Tuning a minibinder against ATP synthase subunit epsilon

The target is ATP synthase subunit epsilon from Actinobaculum: MIHVDIVSQAGRMWEGTAESVVVTTETGETGILKNHQPLLALLVAGQVRVTDLDGTKHVFDCGEGFVTVDDNQVIIAVDAAHEVASSAA

The starting binder is: NKEEFTESELIKILLDLVKEVKKYSKSLSYSDILEKIREKLRDKLSKKKKSAFLKQIQSDPVLAKLFQRIEKFILENQ

All structures and changes in binding described here come from computation, not experiment.

How does the L15K mutant stack up against the starting binder? Result: far behind in predicted binding. Leu15, in the binder's first helix, rests against the target's Glu64 and Gly65, and with lysine there the complex cannot be modelled reliably. Despite the acidic neighbor, this site probably needs a hydrophobic side chain.

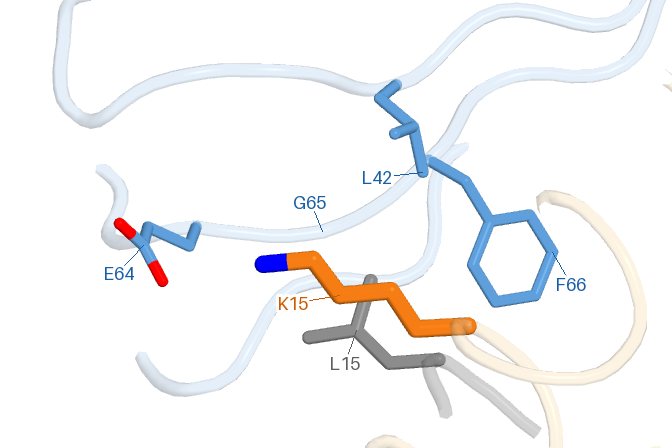
L15K beside the target's Leu42, Glu64, Gly65 and Phe66, with the old side chain gray, the new one orange and target residues blue. Throughout, dashed lines are the polar contacts of just the one model drawn; a bond that most other predictions lack is treated as absent in the text.

Would skipping V18I+K65A+L66V mean missing a better binder? Result: no, predicted binding falls sharply. In the parent (the best design so far), Val18 touches the target's Leu40, Leu42 and Phe66. In the fourth helix, Lys65 hydrogen-bonds to target Gln73 and lies against Ile75, while Leu66 meets Phe66 and Ile75. The mutant has no dependable binding pose, and the blame cannot be assigned to one substitution.

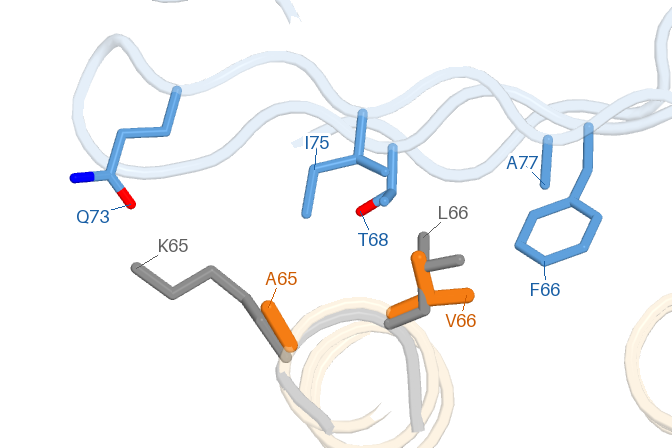
L66V and K65A, overlaid on the parent's pose, near the target's Phe66, Thr68, Gln73 and Ile75.

Would E7K+R69H make a stronger or weaker binder? Result: stronger, by prediction, so it becomes the parent. Lys7 touches the target's Gln9, as glutamate did. Arg69 had hydrogen-bonded to the backbone of target Thr68, Asp70 and Gln73; His69 still touches all three, bonds only to Thr68 and adds contact with Ile75. The compact ring may fit these strands better, though losing a negative charge at position 7 could also help against this acidic target.

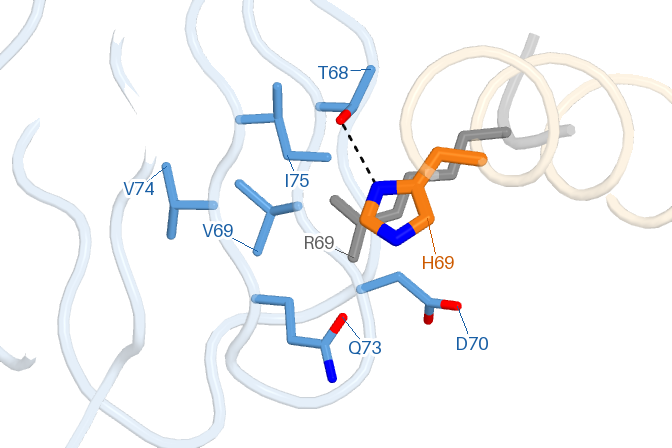
R69H with the target's Thr68, Asp70, Gln73 and Ile75.

Is binding gained or reduced with S8Y+V62E? Result: greatly reduced in the prediction, with no trustworthy pose. The binder's Ser8 sits against target Gln9, and its Val62 against Asp5 and Val7. Tyrosine may be too bulky for the first site, and glutamate may be repelled by Asp5 at the second. Either could be responsible.

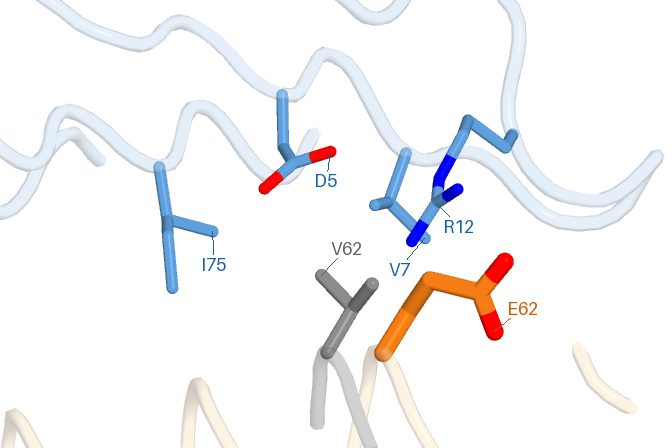
V62E near the target's Asp5, Val7, Arg12 and Ile75.

Is K65N predicted to bind more strongly? Result: no, more weakly. The binder's Lys65 lies along target Gln73 and Ile75 and hydrogen-bonds to the former. Asparagine only grazes Ile75, suggesting it is too short to cover this surface.

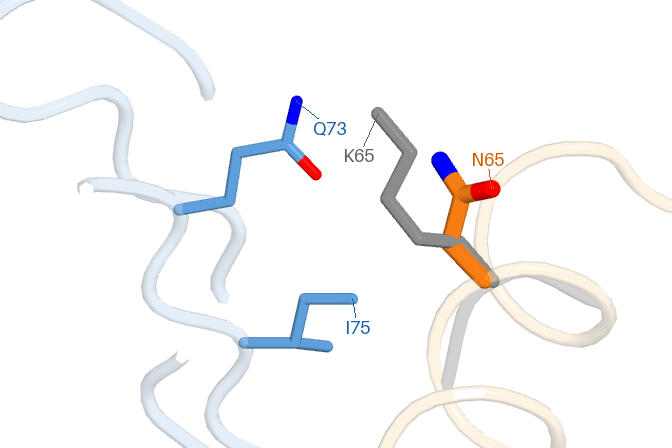
K65N beside the target's Gln73 and Ile75.

Where does K22L stand relative to the parent? Result: ahead in predicted binding, and it is carried forward. Lys22, in the first helix, touches the target's Leu40 and Leu42 and hydrogen-bonds to the Leu40 backbone. Leucine gives up that bond but keeps both contacts. A nonpolar side chain probably suits these two leucines better than a charged one.

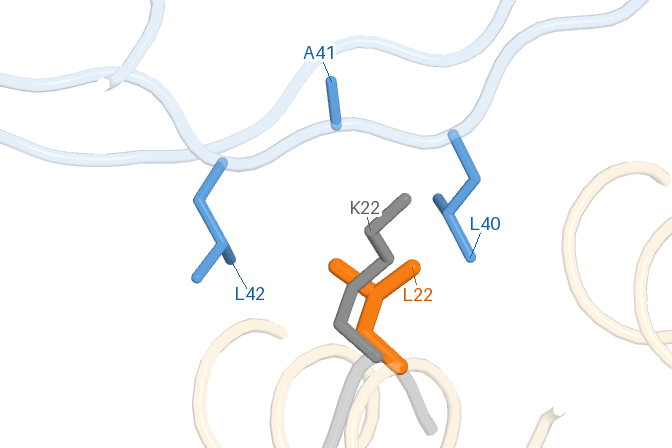
K22L against the target's Leu40, Ala41 and Leu42.

Would passing over K65Q cost us a better binder? Result: no, predicted binding is about the same, and lysine stays. Glutamine loses the hydrogen bond to target Gln73 but remains against Ile75. Taken with the asparagine result, this suggests that reach matters more here than charge or that bond.

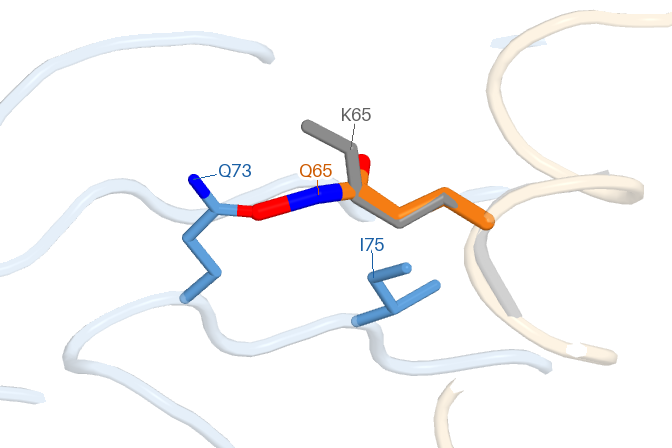
K65Q next to the target's Gln73 and Ile75.

Would you call S8G+L66A+K72R a stronger or weaker binder? Result: stronger in the model, and all three substitutions enter the parent. Gly8 brushes target Gln9 as serine did, and Ala66 still meets Phe66 and Ile75 despite its size. Lys72 formed a salt bridge with target Asp70, whereas Arg72 pairs with both Asp70 and Asp71. Better charge pairing or reduced crowding could explain the gain, but the substitutions were not tested separately.

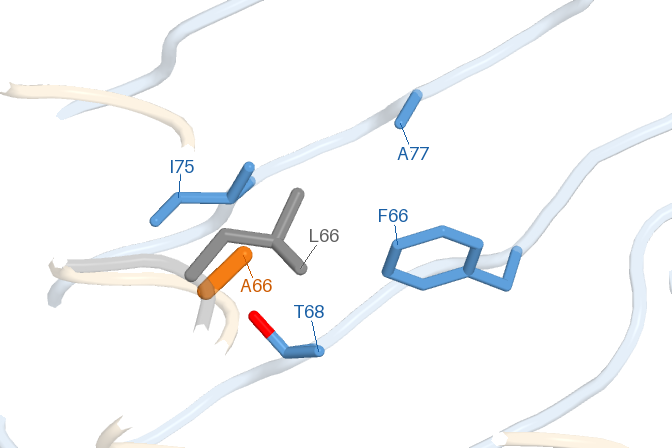
L66A facing the target's Phe66, Thr68, Ile75 and Ala77.

Does V62F gain or lose binding? Result: it is predicted to lose. The binder's Val62 nestles against target Asp5, Val7 and Ile75. Phenylalanine keeps the first two but trades Ile75 for Arg12, so the ring seems too large for the nonpolar spot that valine occupies.

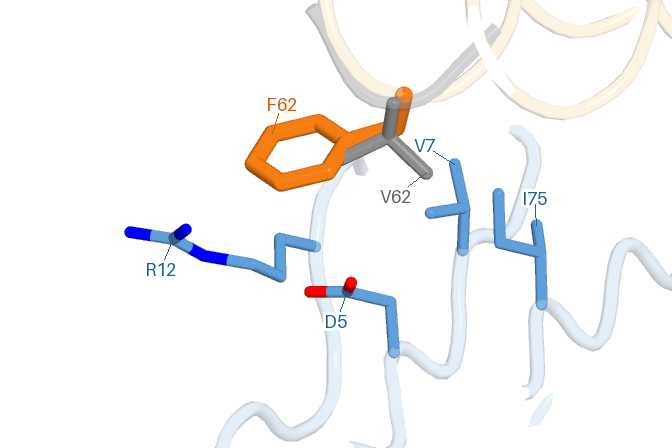
V62F among the target's Asp5, Val7, Arg12 and Ile75.

Is L22F+I70V expected to bind more strongly? Result: no, it appears to bind more weakly. Phe22 touches the same target residues as leucine: Leu40, Ala41 and Leu42. Ile70 lightly brushed target Leu40, Phe66 and Thr68, while Val70 settles against Leu40 alone. The binder's Val21 loses contact with Leu40, hinting at disturbed packing that a new salt bridge from binder Lys19 to target Glu64 does not offset. Which substitution hurts is unclear.

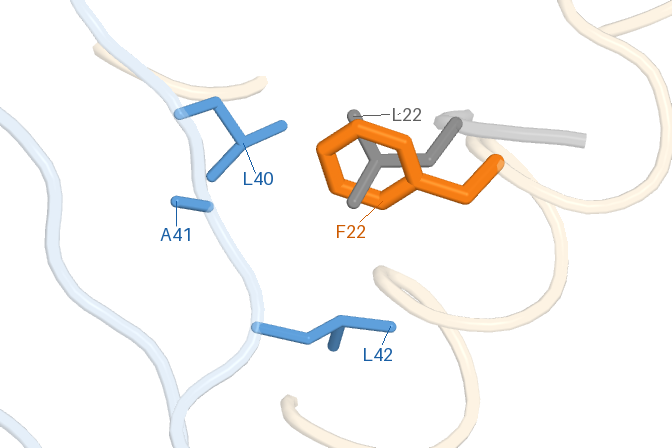
L22F beside the target's Leu40, Ala41 and Leu42.

How does K19R compare with the parent? Result: roughly level in predicted binding, so it is not kept. Arginine preserves this first-helix contact with target Leu42 and adds a salt bridge to Glu64. The pair may be too exposed to water to contribute much.

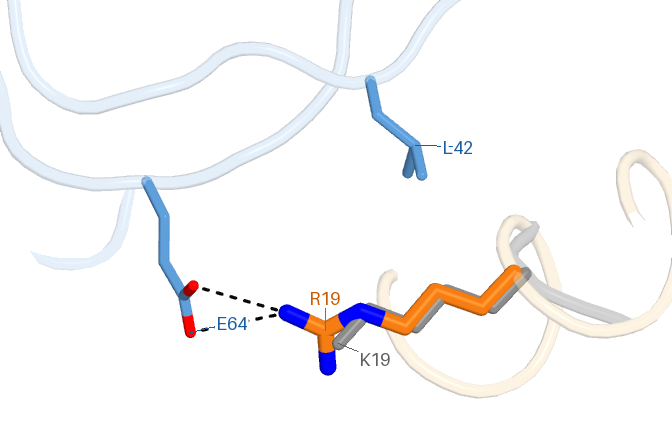
K19R with the target's Leu42 and Glu64.

If we left out K65R, would we miss a better binder? Result: no, it is expected to bind about the same, and lysine remains. In the current parent, Lys65 touches target Gln73 and Ile75 without a hydrogen bond. Arginine bonds to Gln73 and stays against Ile75, again suggesting that a long side chain is enough.

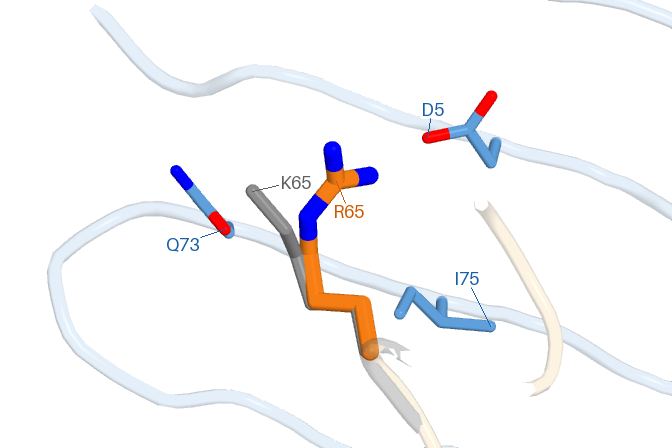
K65R near the target's Asp5, Gln73 and Ile75.

Does F73L give a stronger or weaker binder? Result: weaker, according to the prediction. Phe73, in the fourth helix, leans on target Leu40. Leucine touches Pro38 and Leu39 as well, but the binder's Glu76 now sits near the like-charged target Asp70. That repulsion, or the loss of the broad aromatic face, may outweigh the extra contacts.

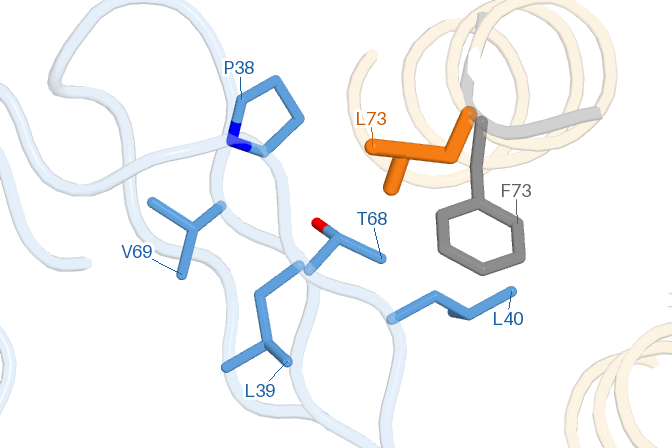
F73L near the target's Pro38, Leu39 and Leu40.

Is binding gained or reduced with K7L+L15F+V62K? Result: predicted binding is reduced. Leu7 adds target Ser8 and Gln9 to lysine's contact with Gly11, and Phe15 adds Leu42 and Glu64 to leucine's Gly65 and Phe66. Lys62 forms salt bridges with target Asp5 and Glu15, but leaves Val7 and Ile75 and approaches the positive Arg12. Losing valine's nonpolar fit is a plausible cause, consistent with V62F, though the other substitutions may contribute.

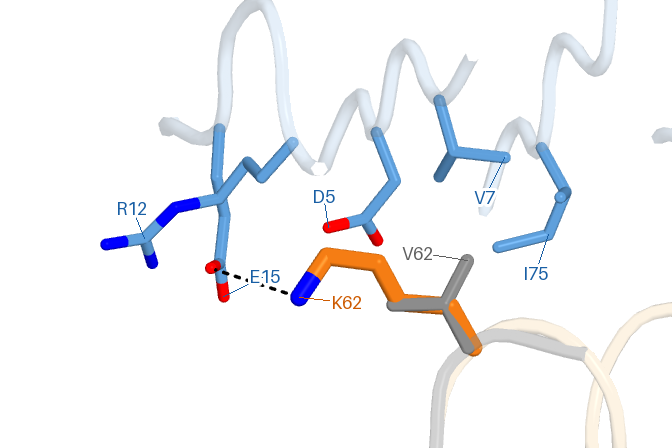
V62K among the target's Asp5, Val7, Arg12, Glu15 and Ile75.

Is K19Q predicted to bind more tightly? Result: no, it appears comparable, and the parent is unchanged. Glutamine lies against target Leu42 just as lysine does. With arginine also neutral, charge seems unimportant at this binder position.

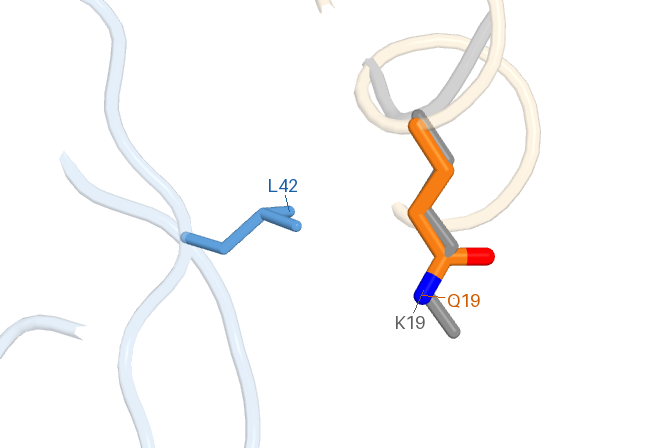
K19Q beside the target's Leu42.

How does L63F measure up against the parent? Result: about even in predicted binding, so leucine stays. Leu63, in the fourth helix, only skims target Val7, while phenylalanine makes fuller contact. This spot seems to have room for a ring without rewarding it.

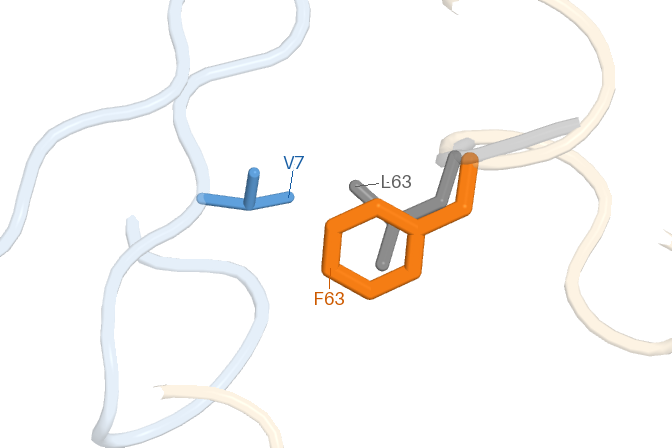
L63F next to the target's Val7.

Would dropping Y30A mean overlooking a better binder? Result: yes, it is predicted to bind better, and it is kept. Position 30 is in the binder's second helix, and neither tyrosine nor alanine makes lasting contact with the target. The binder's Val18 regains contact with target Leu42, which could reflect a small shift of the helices, but the contacts do not really explain the gain.

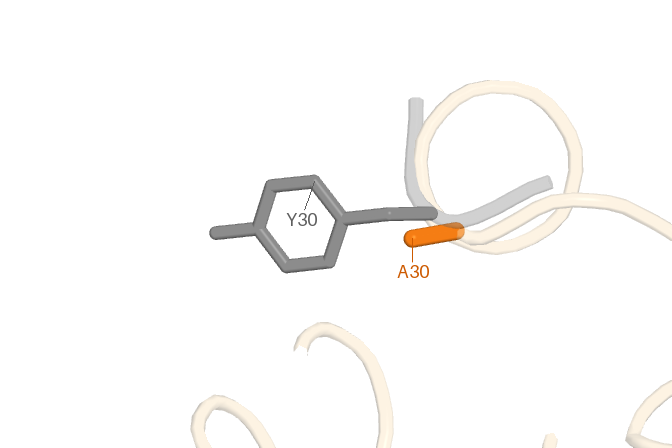
Y30A, with no target residue close enough to be drawn.

The best design overall carries E7K+S8G+K22L+Y30A+L66A+R69H+K72R. It is predicted to bind far better than the starting binder, with a confidently modelled interface. Its sequence is: NKEEFTKGELIKILLDLVKEVLKYSKSLSASDILEKIREKLRDKLSKKKKSAFLKQIQSDPVLAKAFQHIERFILENQ

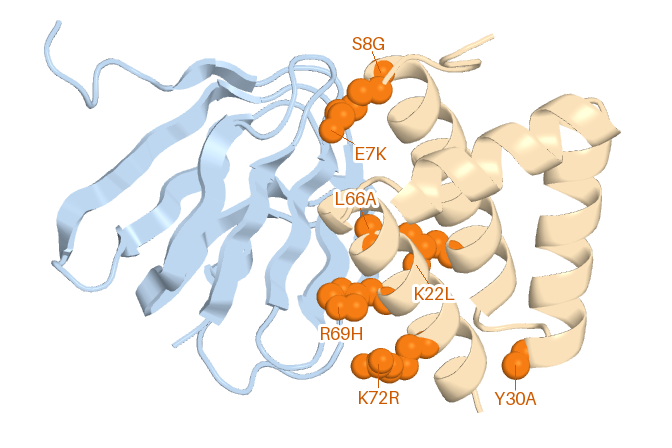
The whole final complex, with the target pale blue, the binder pale orange and side chains that differ from the start as orange spheres.

For this target, the predictions favor two helices covering a largely hydrophobic face of its strands. In the binder's first helix, Leu14, Leu15, Val18, Val21 and Leu22 cover the target's Leu40, Leu42 and Phe66, while Ile11 meets Val7, Ser8 and Ala77. Aliphatic side chains suit this stretch, and leucine beats lysine at both 15 and 22.

In the fourth helix, the predictions favor a compact nonpolar residue at 62, a side chain at 65 long enough to reach target Ile75, and phenylalanine at 73 against target Leu40. His69 by target Thr68, Arg72 by target Asp70, Lys7, and the small Gly8 and Ala66 all belong to improved mutants, though none was tested alone. Positions 19 and 63 tolerate the changes tried, and alanine at 30 helps from outside the interface.

The choices to avoid are lysine at 15, asparagine at 65, leucine at 73, and bulk or probably charge at 62. An extra contact or salt bridge is not enough to justify a substitution, since several mutants gain one without any improvement in predicted binding.